Q: The target is human UPF0696 protein C11orf68.

Target sequence: EDGFTAEHLAAEAMAADMDPWLVFDARTTPATELDAWLAKYPPSQVTRYGDPGSPNSEPVGWIAVYGQGYSPNSGDVQGLQAAWEALQTSGRPITPGTLRQLAITHHVLSGKWLMHLAPGFKLDHAWAGIARAVVEGQLQVAKVSPRAKEGGRQVICVYTDDFTDRLGVLEADSAIRAAGIKCLLTYKPDVYTYLGIYRANRWHLCPTLYESRFQLGGSARGSRVLDRANNVELT

Starting minibinder: SPEEIREEIEELLEKAEELLEEAEKLFKEGVDPRKARELLMEVFKLLWEALRLAEKLGNRELLERAYELIRRAWELLLKLRELLK

Predicted structure:
């Protein structure tokens, strides 16, 4: 797969934000109802636009689970974007440190672990494990894309509230692995998403901050986590 | 050939800019934001293909044009998201 595919999917993901979401909200819904909801709306069968035979008749942008402690806070995204425009015309160098400081200044600190899976049992099983971890409080919030008409891989996004909090990001990785997830995970701060910075960008920035690879070891479920910016293993 | 690739890139960029201008007009009028979103998705498809070809060709001018149109398209997409959420 080439870089044009990833950027195209990112734009489609942003467009999906604008359609209705199917949400299990643990703040208002008893945990005992989760299994029935998961059975009703498996991500491999929920269709983006409500195809015949799918469980949804209306467009669905995302399927999401909100944990008990979820508090929506996107930060000052408009101020972030304005500062970004000013920075680009200022002549100052644009570096990963620049993006980090913009994110801190404007309180756009969220980020997400990403996994890409083909439609089917493996996707639905992975999503169910993540959803349970969110409802049980090991993770804060997650979403999964619905099935596209053309097929192709779907994405599960597992959010953290502060990408500068390395320990919090690593704790989320551990919780994902404890849910039985063995695939490659990549971590991307939301600041890159809001500014439209993907792999093929003019500043040669790397929007993937961390990579996590499952590593079987003794009785512990672990992973190797690589800091992409510094090419340093953290675990 | 390099010349044929250049012409293809220019056609992609011209079409993308046309659709982007139409999407921007629809956004300003507030008439059909769903149509504006659909046009934007097509704009991104065209621009990423143009960018890929321009990188292959190594043509700096066409790369800069593609990046500028991508920036405009992304800005409009975020404005639509704010409007429709």
């Amino acid at each position: 797969e080439d870089g044009f595919t990833a950027e195209h999917l990112a734009a489609e993901a942003m467009a999906a934000d604008m359609d209705p979401w199917l949400v299990f909200d643990a703040r208002t819904t008893p945990a005992t109802e989760l299994d029935a909801w998961l059975a009703k709306y498996p991500p491999s069968q929920v269709t983006r636009y409500g195809d015949p035979g799918s469980p949804n008749s209306e467009p669905v942008g995302w399927i999401a689970v909100y944990g008990q402690g979820y508090s929506p806070n996107s930060g000052d995204v408009q101020g972030l974007q304005a500062a970004w425009e000013a920075l680009q015309t200022s002549g100052r160098p644009i570096t990963p440190g620049t993006l980090r400081q913009l994110a801190i200044t404007h309180h756009v600190l969220s980020g997400k672990w990403l996994m890409h899976l083909a439609p089917g049992f493996k996707l639905d099983h992975a999503w169910a494990g993540i959803a349970r971890a969110v409802v049980e409080g090991q993770l804060q919030v997650a979403k999964v894309s619905p099935r596209a008409k053309e097929g192709g891989r779907q994405v599960i996004c597992v959010y953290t509230d502060d990408f500068t909090d390395r320990l919090g990001v690593l704790e989320a990785d551990s919780a994902i692995r404890a849910a039985g997830i063995k695939c490659l995970l990549t971590y991307k701060p939301d600041v890159y998403t809001y500014l439209g910075i993907y792999r093929a960008n003019r500043w040669h920035l790397c929007p993937t901050l961390y990579e996590s690879r499952f590593q079987l070891g003794g009785s512990a479920r672990g992973s190797r986590v690589l800091d992409r910016a510094n090419n340093v293993e953290l675990t | 050939s390099p010349e044929e690739i250049r012409e293809e890139i220019e056609e992609l960029l011209e079409k993308a800019e046309e659709l982007l201008e139409e999407a921007e007009k629809l956004f300003k009028e507030g008439v059909d934001p769903r149509k504006a979103r659909e046009l934007l998705m097509e704009v991104f498809k065209l621009l990423w293909e143009a960018l890929r070809l321009a990188e292959k060709l190594g043509n700096r001018e066409l790369l800069e044009r593609a990046y500028e149109l991508i920036r405009r398209a992304w800005e409009l997409l975020l404005k639509l998201r704010e409007l429709l959420k």

A: All structures and binding effects here are computed, not measured, and may be mistaken.

Q: Binder Arg37 hydrogen-bonds to the target's Ala15 backbone, rests against Met18 and forms a salt bridge with Asp19, near the like-charged Arg48. Binder Leu51 has no lasting contact. Is R37K with L51I predicted to strengthen or weaken binding?

A: Neither; predicted binding stays about the same, so the start remains the running best. Binder Lys37 keeps the same partners, suggesting that either long, positive side chain serves.

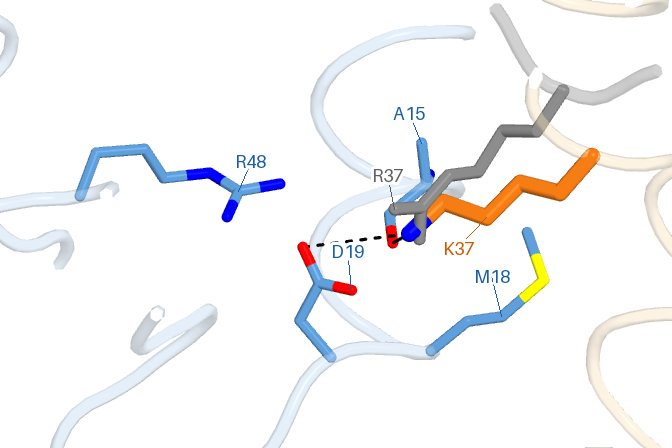
R37K beside target Ala15, Met18, Asp19 and Arg48, with the old side chain gray, the new one orange and target residues blue. These views use one predicted model apiece and draw its polar contacts as dashes; the text follows the consensus of the predictions, so the two can differ.

Q: Binder Tyr67 lies against target Arg202, binder Glu75 near target Glu85, and binder Leu80 against target Met18. Suppose Y67W, E75Q and L80F are introduced. What happens?

A: Predicted binding probably weakens, and the mutant is dropped. Binder Trp67 adds target Ala200, and binder Gln75 hydrogen-bonds to target Glu85. However, target Met18 only grazes binder Phe80 and loses binder Leu77, so the rigid ring may fit poorly.

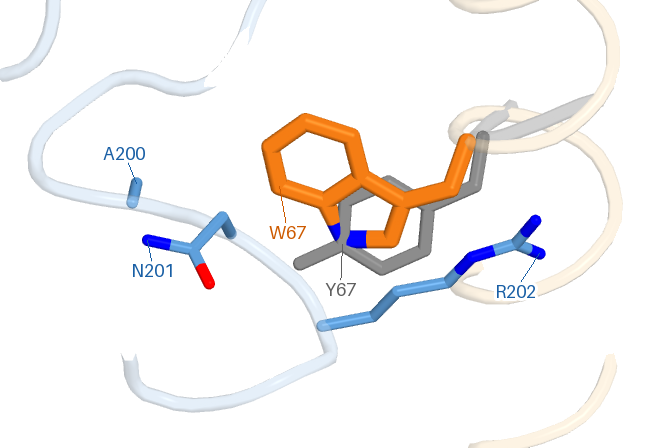
Y67W beside target Ala200, Asn201 and Arg202.

Q: Is R37K, facing target Asp19, bad news when paired with I70L, at a position without stable contact?

A: It is predicted to be neither good nor bad, so the start stays. Binder Lys37 again keeps its partners. Target Tyr198 gains binder Leu70 and Trp48 but loses binder Trp74, perhaps an even trade.

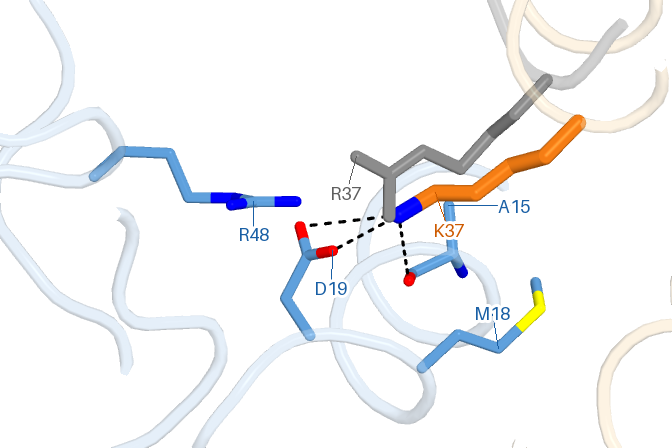
R37K beside target Ala15, Met18, Asp19 and Arg48.

Q: Binder Glu75 sits near the like-charged target Glu85, while binder Glu82 has no regular partner. Should E75M with E82M strengthen or weaken binding?

A: They are predicted to strengthen it, and this mutant becomes the running best. Binder Met75 meets target Gln81 and Leu195, and binder Met82 meets target Val77 and Gln78. Less repulsion and added packing are plausible reasons, though neither substitution is isolated.

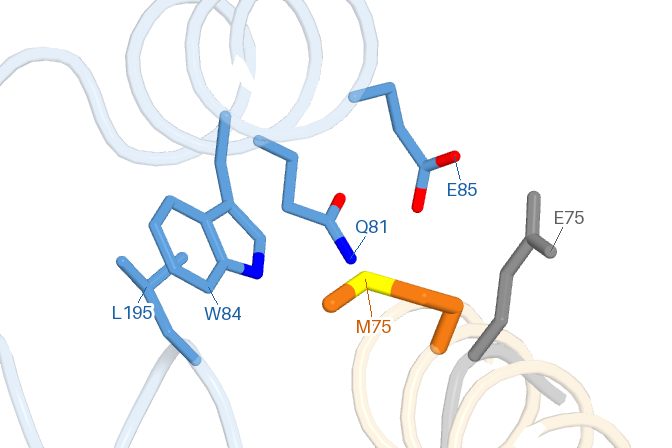
E75M beside target Gln81, Trp84, Glu85 and Leu195.

Q: Binder Arg37 pairs with target Asp19, binder Trp48 covers target Glu7 and His8, and binder Tyr67 touches target Arg202. What would R37N, W48T and Y67D do?

A: Predicted binding would weaken greatly, so none is kept. No reliable bound arrangement emerges. Shortening three interface side chains may remove too much packing and charge pairing at once.

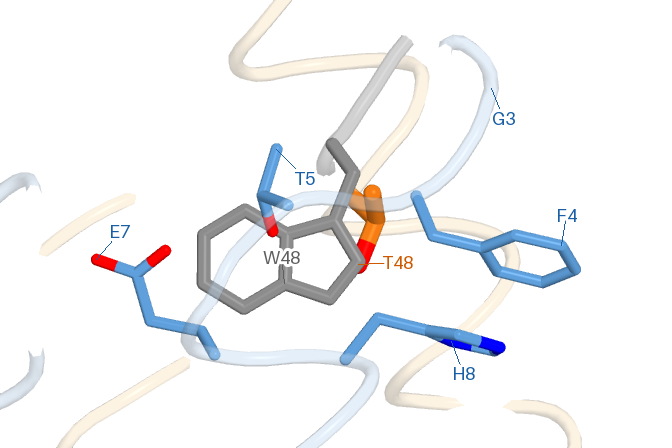
W48T beside target Phe4, Glu7 and His8.

Q: Binder Tyr67 touches target Arg202, binder Met75 and Met82 lie around target Gln81 and Val77, and binder Arg72 lacks a partner. Are Y67W, R72E, M75Q and M82E bad news?

A: No, they are slightly good news in the prediction, giving a new running best. Binder Trp67 spans target Phe4 and Arg202, and binder Gln75 makes a backbone hydrogen bond with target Gln81. Binder Glu82 touches target Val77, while binder Glu72 stays free. The larger ring and the uncharged amide may help, but the credit cannot be divided.

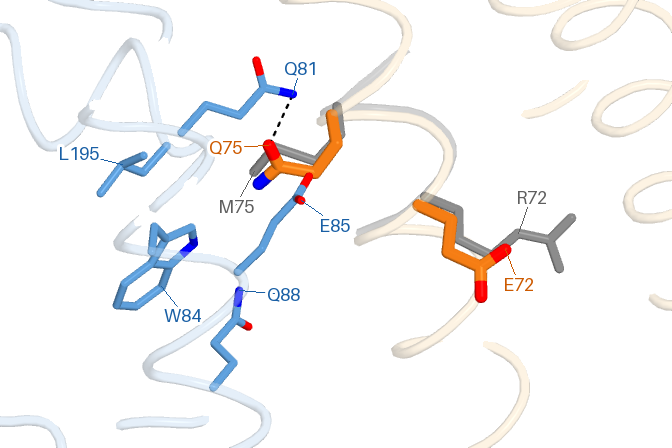
M75Q and R72E with target Gln81, Trp84, Glu85, Gln88 and Leu195.

Q: Binder Arg34 forms a salt bridge with target Asp19, and binder Leu80 touches target Met18. Is R34K with L80W predicted to strengthen or weaken binding?

A: To weaken it sharply, so the running best stands. There is no dependable complex to inspect. Tryptophan may crowd target Met18, or lysine may replace arginine poorly here.

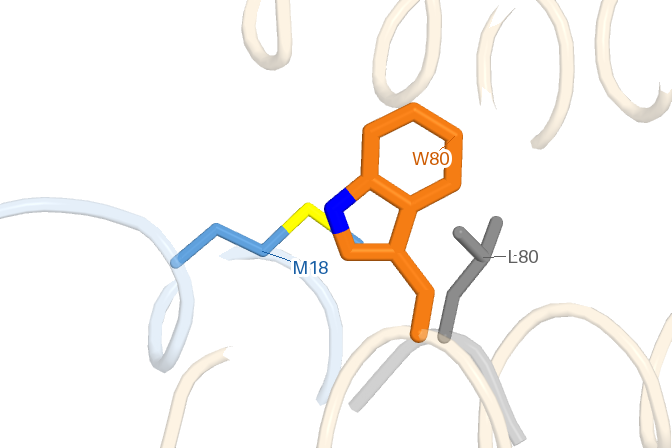
L80W beside target Met18.

Q: Suppose L80M changes that same Met18-facing leucine, and E72R changes the binder's unpartnered Glu72. What follows?

A: Probably little change in predicted binding, and neither is carried forward. Binder Arg72 finds no partner. Binder Met80 still touches target Met18, although binder Leu77 loses it, so a flexible hydrophobic chain seems tolerated.

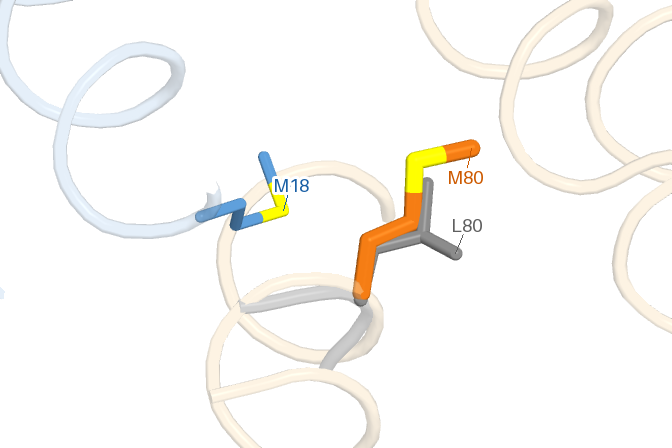
L80M beside target Met18.

Q: Binder Arg37 holds target Ala15, Met18 and Asp19, and binder Glu55 leans on target Phe4. Is R37T with E55L bad news?

A: Yes, very bad news for predicted binding, and the mutant is discarded. Its placement on the target is uncertain. Threonine is probably too short to replace arginine's contacts and lacks its charge, though E55L could contribute.

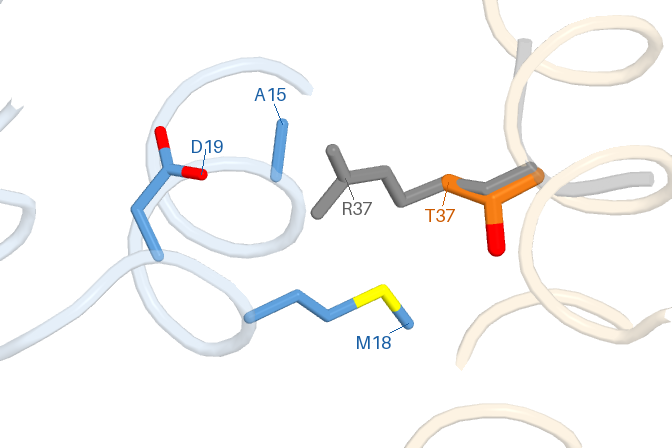
R37T beside target Ala15, Met18 and Asp19.

Q: Binder Glu72 has no settled contact, and binder Lys79 just brushes target Gln81. Should E72R with K79M strengthen or weaken binding?

A: They are predicted to strengthen it, and both enter the running best. The contacts do not explain why: binder Arg72 stays free, binder Met79 only brushes target Gln81, and binder Leu78 loses target Met14. Since E72R brings no gain alongside L80M, K79M is the likelier contributor, without being isolated.

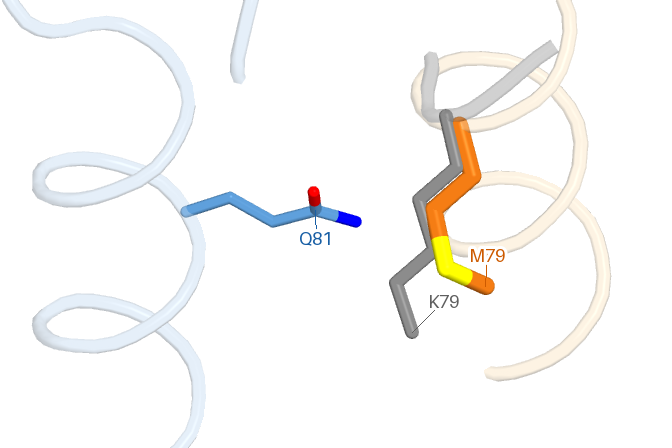
K79M beside target Gln81.

Q: Binder Arg71 pairs with target Glu85 and touches Gln88, while binder Met79 skims target Gln81. What if R71K and M79K are introduced?

A: Predicted binding weakens, so both are dropped. Binder Lys71 keeps the salt bridge but loses target Gln88, binder Lys79 has no lasting contact, and binder Trp74 loses its hydrogen bond to the target's Tyr194 backbone. Either substitution may unsettle this patch.

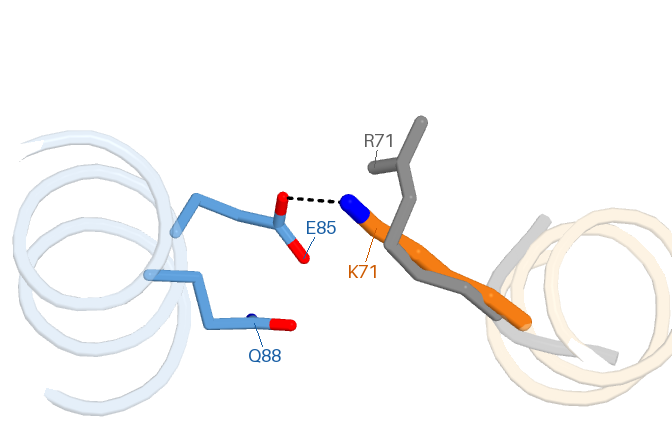
R71K beside target Glu85 and Gln88.

Q: The binder's terminal Lys85 lightly touches target Asp17 and Ser74. Is K85W bad news together with M79K, next to target Gln81?

A: Yes, binding is predicted to weaken, and the running best stays. Binder Trp85 only grazes target Asp17 and Trp21, and binder Glu64 loses its salt bridge with target Arg202. Both mutants restoring binder Lys79 fare worse, which casts suspicion on that lysine.

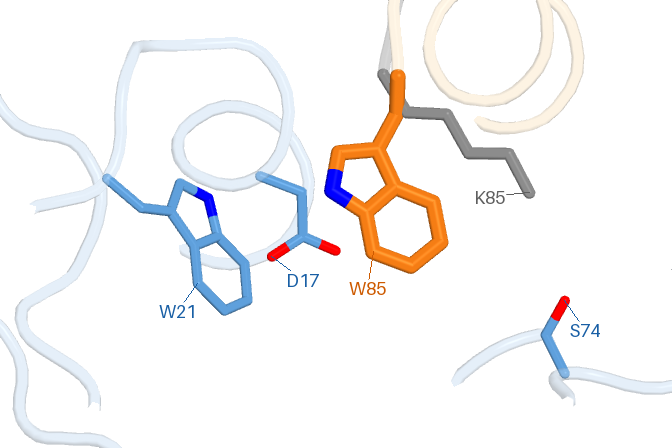
K85W beside target Asp17, Trp21 and Ser74.

Q: Binder Leu19 makes no sustained contact, and binder Met79 skims target Gln81. Is L19K with M79R predicted to strengthen or weaken binding?

A: Neither; predicted binding is about level, and the mutant is not kept. Binder Arg79 also skims target Gln81, while binder Arg52 gains a salt bridge with target Asp2. Positive charge alone therefore seems unlikely to explain the results with binder Lys79.

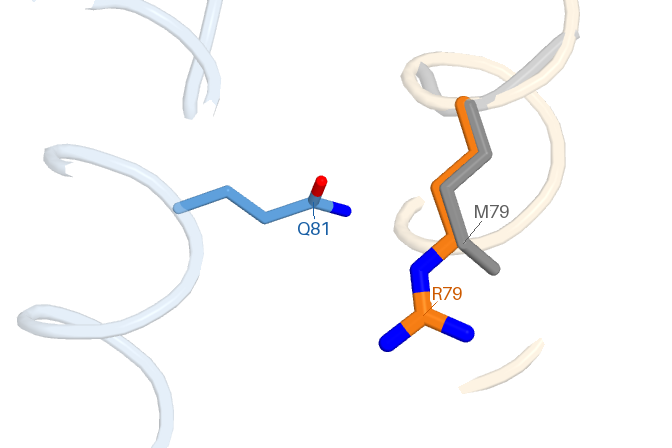
M79R beside target Gln81.

Q: Binder Gln75 lies against target Gln81 and Glu85, with a backbone hydrogen bond to the former. Suppose Q75H is introduced. What changes?

A: Probably little in predicted binding, so glutamine stays. Binder His75 keeps only the packing against target Gln81, suggesting that the hydrogen bond is dispensable.

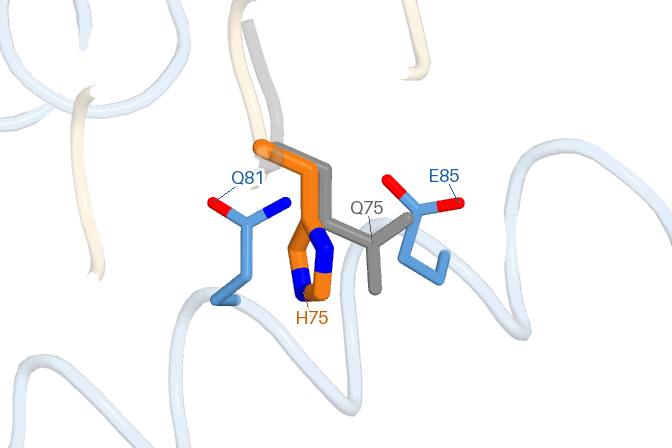
Q75H beside target Gln81 and Glu85.

Q: Which design is best overall?

A: The one reached with E72R and K79M: SPEEIREEIEELLEKAEELLEEAEKLFKEGVDPRKARELLMEVFKLLWEALRLAEKLGNRELLERAWELIRRAWQLLLMLRELLK

Its net substitutions are Y67W, E75Q and K79M. It is predicted to bind far better than the start, with moderate confidence in the modelled interface.

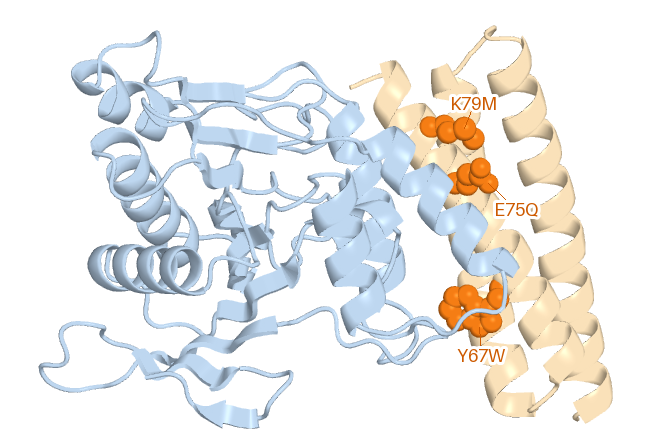
The final complex, with the target pale blue, the binder pale orange and the Y67W, E75Q and K79M side chains as orange spheres.

Q: What does this target want from a binder?

A: The predictions favor a hydrophobic face on the binder's second and third helices. Binder Met41, Phe44, Trp74, Leu77, Leu80 and Leu84 cover the target's Ala11 to Met18 stretch, and binder Trp48 covers target Phe4, Glu7 and His8. Salt bridges surround them: binder Arg34 and Arg37 with target Asp19, binder Arg81 with target Asp17, binder Arg71 with target Glu85, and binder Glu64 with target Arg202.

On the binder, they favor a long positive side chain at 37, an aromatic ring at 67, an uncharged residue at 75, methionine or perhaps arginine at 79, and leucine or methionine at 80. Although the evidence comes from combined substitutions, they point away from short side chains at 37 and 48, an acid at 75, lysine at 34, 71 or 79, and bulky rings at 80.